The target was UPF0342 protein M6_Spy0643, from Bacillota.

Target sequence: MSQEIYDYANQLERAVRALPEYQKVLEVKEAIQADASASQLFDEFVAMQEKIQGMMQSGQMPTAEEQTSIQELSQKIEANDQLKAYFEAQQALSVYMSDIERIVFAPLKDLVK

Starting minibinder sequence: SKEEIKRRIIRFLRSLAKIVKKQKGSDRKILAKIIHEIFFPVARDNGILWEEIYEAWAEIMSEVFGDEDEDEFERRRRRRRRRR

In silico complex, binder last:
């Protein structure tokens, strides 16, 4: 058993936490949690996310109703500076995480071929 | 199954590209970010790499960026097209 692979994983975790994009998400999330209206709007997003995730898992296709709800939620978020900043920061962080995911899982993807 | 969930994500992303197209400029960016944050965890939690659904995602990003911005979308497209 190689302890080095776990050392590398821990180094990667520390590097991700050190990203300015990660720190920005933490900052904005704390600000949202301290603001009742921003927190309520964030809860609306979480509920929407959970609903769509459940539909994808159960074999239901999200409908025009969900599309309209996403659009309406987007308009509320655009009008809220804290939520807007959160999604901007989270998108930037997600780009890094997508690239890391691809690199880390390439060996396993190769084994399935 | 993973492949069924992937097809559902792709289909819904393509429907949402039409919604993104109808938005005003800056509203397109935030809507696209929200859509990403809804589906990124779904893909991750089902073992689907974002790259596997990237073409459907690229349709949304093309509506957001058009020819006015050369960020991550254009850099990734240029890399793919250079392979011969």

All structures and binding effects below are model predictions, and experiments might show otherwise.

## Candidate 1: D27E and K33R

Both edits lay in binder helix 2, where D27 sat near the like-charged target E78 and K33 packed against target F87, E88 and Q91. For the binder carrying D27E and K33R, predicted association was on par with the starting design, which remained the incumbent, or best design so far. R33 added a salt bridge to target E88 without evident benefit, while E27 kept the negative charge and grazed target S74.

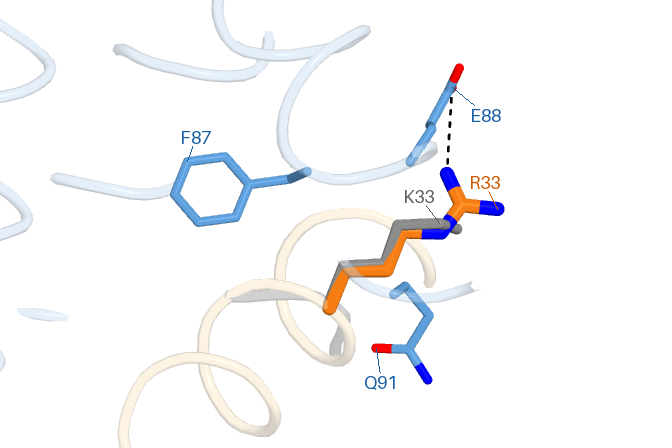
K33R is shown with the old side chain in gray, the new one in orange, and target F87, E88 and Q91 in blue. These views use one predicted model apiece and draw its polar contacts as dashes; the text counts only contacts that most of the models share.

## Candidate 2: Q23N and L31F

Binder loop residue Q23 touched target Q71, and L31 in helix 2 rested on target I70 and S74. Once Q23N and L31F were introduced, the modelled interaction weakened, and both were dropped. N23 kept its contact, but F31 scarcely met either partner, suggesting that the rigid ring fitted poorly.

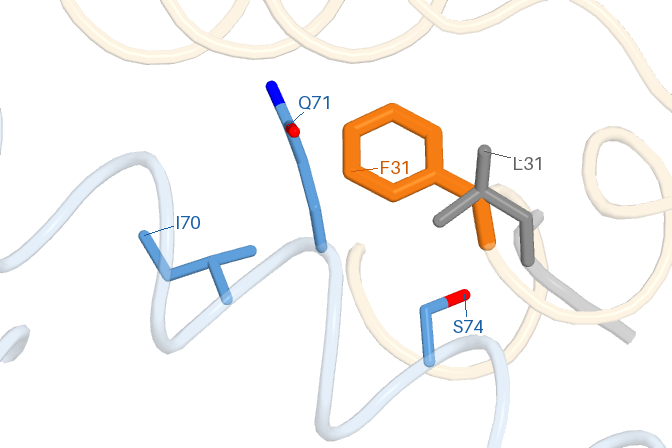
L31F is shown with target I70, Q71 and S74.

## Candidate 3: H36S and I38M

In binder helix 2, H36 grazed target Q91 and S94, and I38 lay against target F45, I52 and I70. With H36S and I38M introduced, predicted affinity rose, and this candidate became the incumbent. S36 made no steady contact, whereas M38 kept the isoleucine's partners and also reached target M48 and L73. Flexible methionine probably filled this hydrophobic pocket more fully, although the edits were not tested separately.

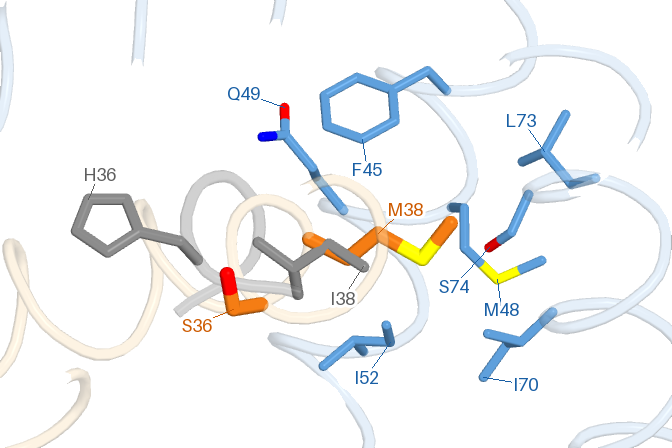
I38M and H36S are shown with target F45, M48, Q49, I52, I70, L73 and S74.

## Candidate 4: Q23Y and E51A

Binder Q23 hydrogen-bonded to target Q71 and Q75, while E51 in helix 3 lightly touched target S98 and R102. The Q23Y/E51A variant was predicted to bind better and became the incumbent. Y23 packed against target Q75 and kept that hydrogen bond. A51 settled against target E101 with a backbone hydrogen bond, so a smaller side chain may have let helix 3 approach more closely.

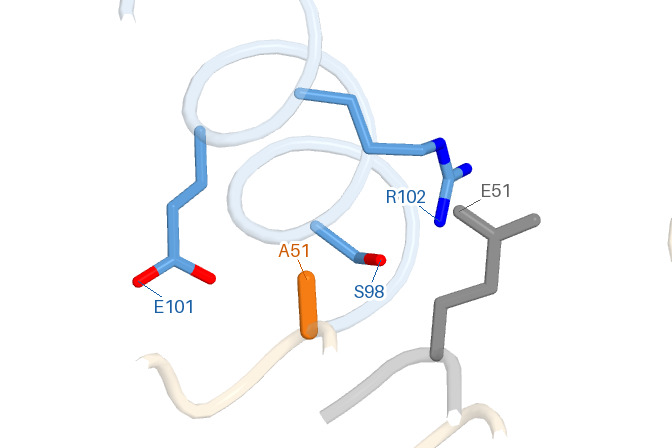
E51A is shown with target S98, E101 and R102.

## Candidate 5: F39I and L49S

F39 in binder helix 2 contacted target I52, and L49 in the following loop lay on target E101 and F105. With F39I and L49S in place, computed binding was far weaker than for the incumbent, which was retained. I39 reached target I52 and M56, but S49 lost target F105 and only brushed E101. Losing leucine's nonpolar surface was a plausible cause, though F39I may have contributed.

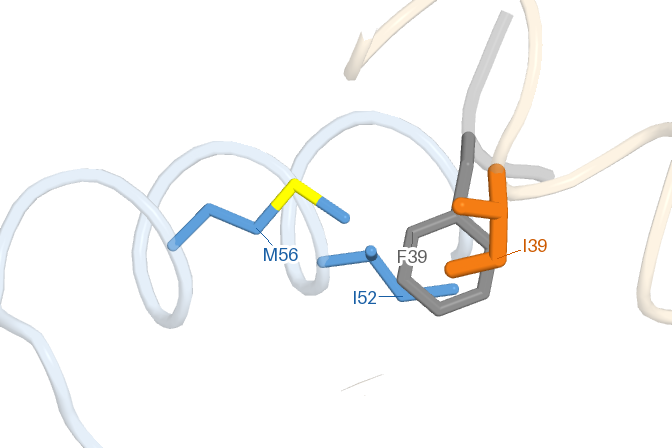
F39I is shown with target I52 and M56.

## Candidate 6: Y23F and L49H

In the binder's loops, Y23 hydrogen-bonded to target Q75, and L49 contacted target E101 and F105. For the binder carrying Y23F and L49H, predicted association was disfavored, and the incumbent stood. F23 touched target Q71 and Q75 but had no hydroxyl for hydrogen bonding. H49 gained a hydrogen bond to target E101 and lost F105, again suggesting that polar groups replace leucine poorly here.

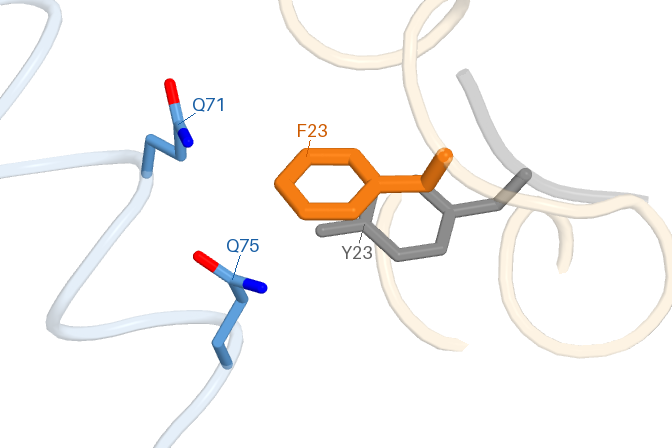
Y23F is shown with target Q71 and Q75.

## Candidate 7: F12W and F73V

F12 in binder helix 1 nestled among target M55, M56, P62 and I70, while F73 in helix 3 had no steady target contact. Once F12W and F73V were introduced, the modelled interaction was essentially unaltered, and neither was kept. W12 traded target I70 for I52, M61 and a hydrogen bond to the Q60 backbone, perhaps an even exchange. V73 remained outside the interface.

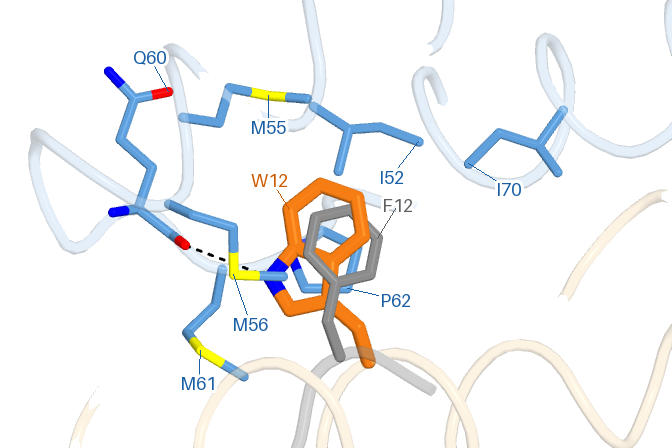
F12W is shown with target I52, M55, M56, Q60, M61, P62 and I70.

## Candidate 8: I30T and A51S

I30 in binder helix 2 leaned on target K84, F87 and E88, and A51 in helix 3 on target E101. With I30T and A51S introduced, predicted affinity fell sharply, and both were discarded. S51 added contact with target S98 and another hydrogen bond to E101, but T30 only skimmed target E78 and K84. Lost packing by the smaller, more polar threonine may have outweighed those additions.

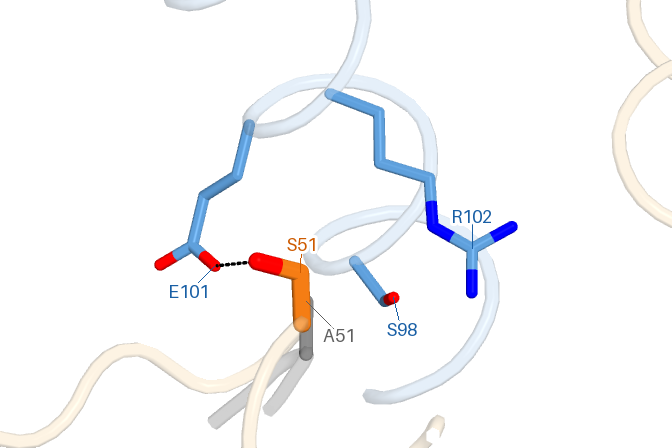
A51S is shown with target S98, E101 and R102.

## Candidate 9: F12M and E37H

Binder F12 occupied the patch around target M56, while E37 in helix 2 touched target F87 and made a backbone hydrogen bond to target Q49. The F12M/E37H variant was expected to bind worse and was dropped. M12 exchanged target M55 and I70 for I52 and M61, and H37 kept the glutamate's contacts while adding target Q90. These contacts did not clearly explain the decline.

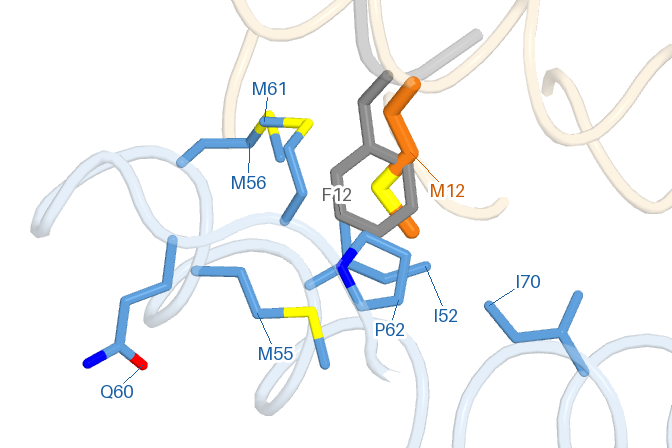
F12M is shown with target I52, M55, M56, Q60, M61, P62 and I70.

## Candidate 10: L16I and V42I

L16 in binder helix 1 met target Q67 and I70, and V42 in helix 2 met target Q53 and M56. With L16I and V42I in place, predicted binding was far weaker, so the incumbent stayed. Both residues kept their partners, and I42 added target Q57, leaving the loss unexplained by contacts. One or both sites may be sensitive to side-chain shape.

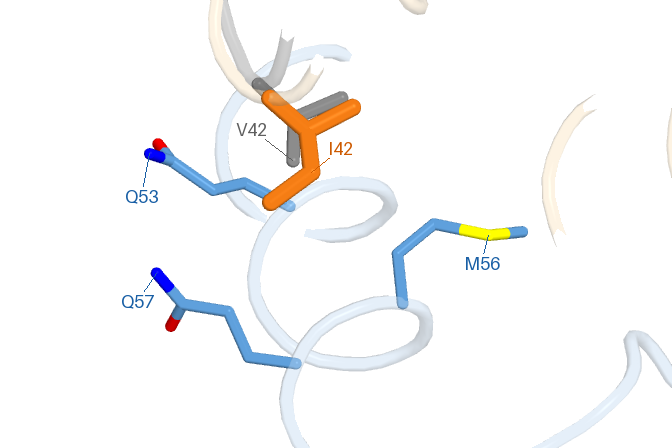
V42I is shown with target Q53, M56 and Q57.

## Candidate 11: R11K and L49I

R11 in binder helix 1 lay along target M61, and loop residue L49 against target E101 and F105. For the binder carrying R11K and L49I, computed association was disfavored, and neither edit was kept. The binder shifted position, leaving K11 without a steady contact and I49 grazing target M56, while binder R8 lost its hydrogen bonds to the target backbone. Either original residue may have helped hold the binder in place.

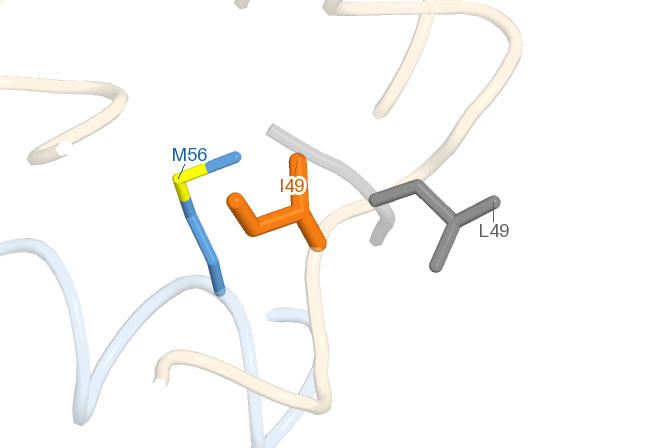
L49I is shown with target M56, with the old binder laid onto the new pose.

## Candidate 12: S15R and K18H

In binder helix 1, S15 brushed target M61, P62 and Q67, and K18 hydrogen-bonded to target Q67. Once S15R and K18H were introduced, the modelled interaction stayed about as strong, and the incumbent remained. R15 packed against target M61 while H18 lost steady contact, so gain and loss may have cancelled.

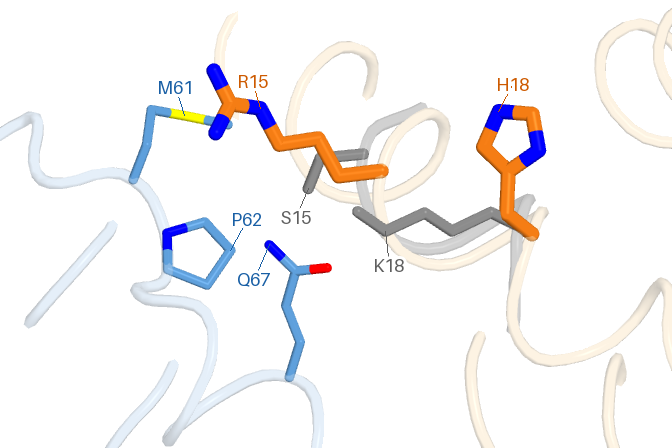
S15R and K18H are shown with target M61, P62 and Q67.

## Candidate 13: D27K and L31V

In binder helix 2, D27 sat near the negative charge of target E78, and L31 touched target S74 and E78. With D27K and L31V introduced, predicted affinity rose, making this candidate the incumbent. Both new residues packed against target E78. Relief of charge repulsion, which D27E had not offered, was a likely reason, although no salt bridge appeared and L31V may have contributed.

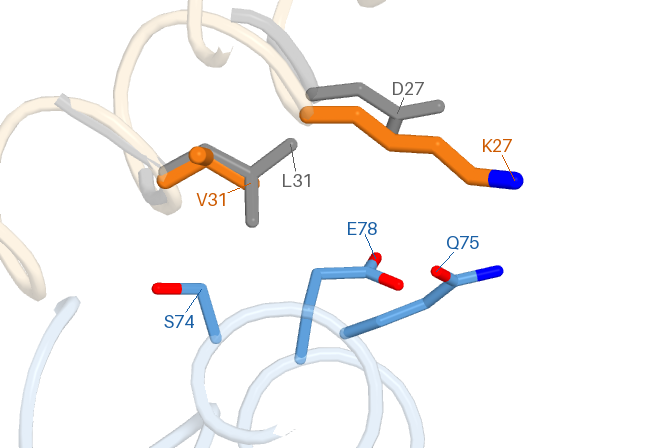
L31V and D27K are shown with target S74, Q75 and E78.

## Candidate 14: Y23K and F39K

Binder loop residue Y23 now only grazed target Q75, while F39 in helix 2 still rested on target I52. The Y23K/F39K variant was predicted to bind far worse and was discarded. It could not be placed reliably on the target, so its contacts were unknown. Putting a charge beside hydrophobic target I52 may have been costly.

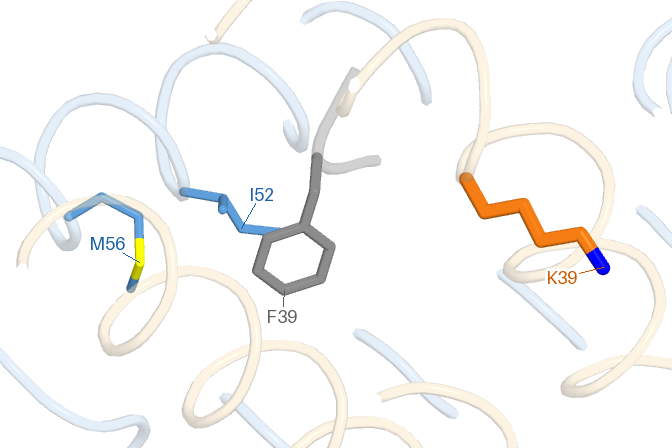
F39K is shown with target I52 and M56, with the variant laid onto the earlier design's pose.

## Candidate 15: F12L and D45K

Binder F12 contacted target M55, M56, P62 and I70, and D45 in helix 2 hydrogen-bonded to target Q53. With F12L and D45K in place, computed binding was about the same as for the incumbent, which was kept. L12 covered target M56, M61 and P62, apparently an adequate nonpolar substitute. K45 gave up the hydrogen bond and lay against target Q57.

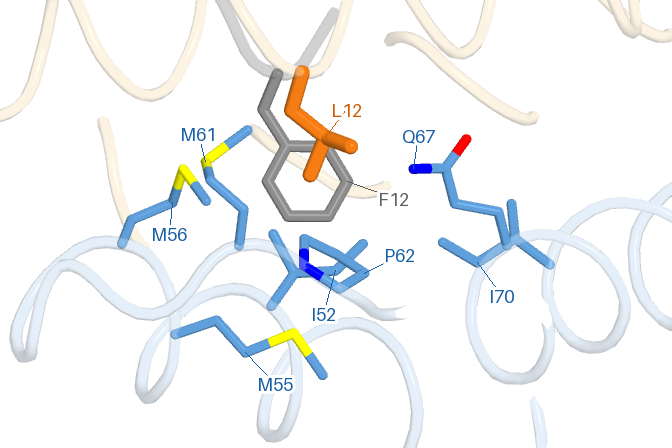
F12L is shown with target I52, M55, M56, M61, P62, Q67 and I70.

## Candidate 16: F12L and K33A

Binder F12 sat in the same patch, while K33 in helix 2 ran along target F87, Q90 and Q91 and hydrogen-bonded to target S94. For the binder carrying F12L and K33A, predicted association was on par with the incumbent, which stood. L12 packed as in the previous candidate, and A33 touched only target Q91. Binder E37 gained a hydrogen bond to target S94, possibly compensating for the lysine.

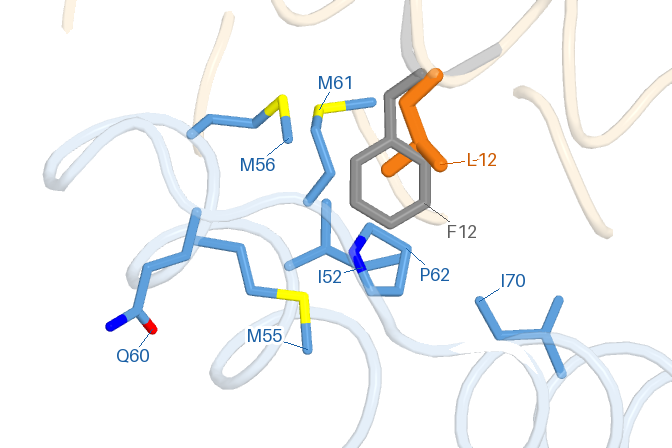
F12L is shown with target I52, M55, M56, Q60, M61, P62 and I70.

## Candidate 17: K33A and P41N

In binder helix 2, K33 contacted target F87, Q90, Q91 and S94, and P41 pressed against target Q49. Once K33A and P41N were introduced, the modelled interaction weakened, and both were dropped. A33 again kept only target Q91, N41 hardly reached target Q49, and binder M38 lost target L73. Because K33A had been tolerated alongside F12L, losing the compact proline was the likelier cause.

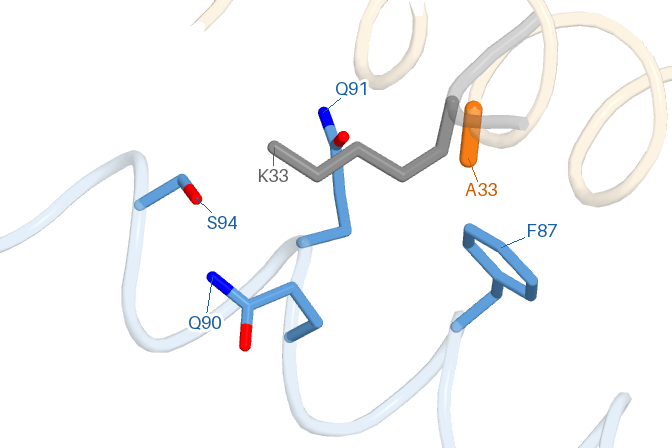
K33A is shown with target F87, Q90, Q91 and S94.

## Final design and target preferences

Candidate 13 was the best overall. It carried Q23Y, D27K, L31V, H36S, I38M and E51A, and was predicted to bind far better than the starting design, with a confidently modelled interface.

Final sequence: SKEEIKRRIIRFLRSLAKIVKKYKGSKRKIVAKIISEMFFPVARDNGILWAEIYEAWAEIMSEVFGDEDEDEFERRRRRRRRRR

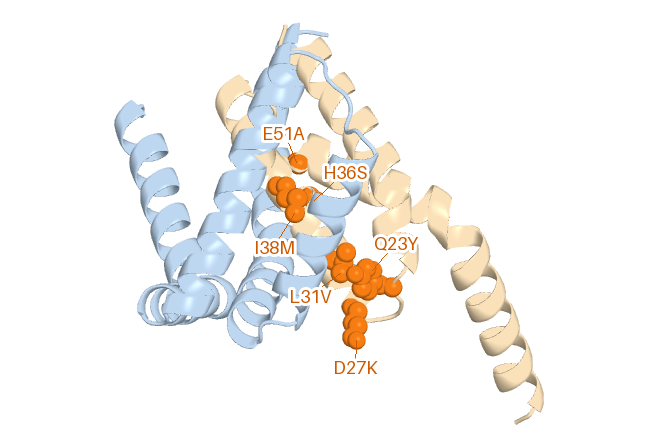
The final complex is shown with the target in pale blue, the binder in pale orange, and side chains that differ from the start as orange spheres.

The predictions favored a hydrophobic center, with binder I34, M38 and F39 against the target surface around F45 and I52, and binder F12, L16 and V42 around target M56 and I70. Binder position 12 also accepted tryptophan or leucine. Toward the edges, the favored binder had leucine at 49 against target F105, alanine at 51 beside target E101, and lysine at 27 rather than an acid near target E78, along with Y23, I30, V31 and P41.

Because edits came in pairs, single-residue assignments remain inferences. The predictions argued against replacing binder L49, placing polar residues at 30 or 41, putting a charge at 39 or a bulky ring at 31, and assuming that conservative edits at 16 and 42 are harmless. They generally favored well-fitted nonpolar packing and compatible charges over extra hydrogen bonds or salt bridges.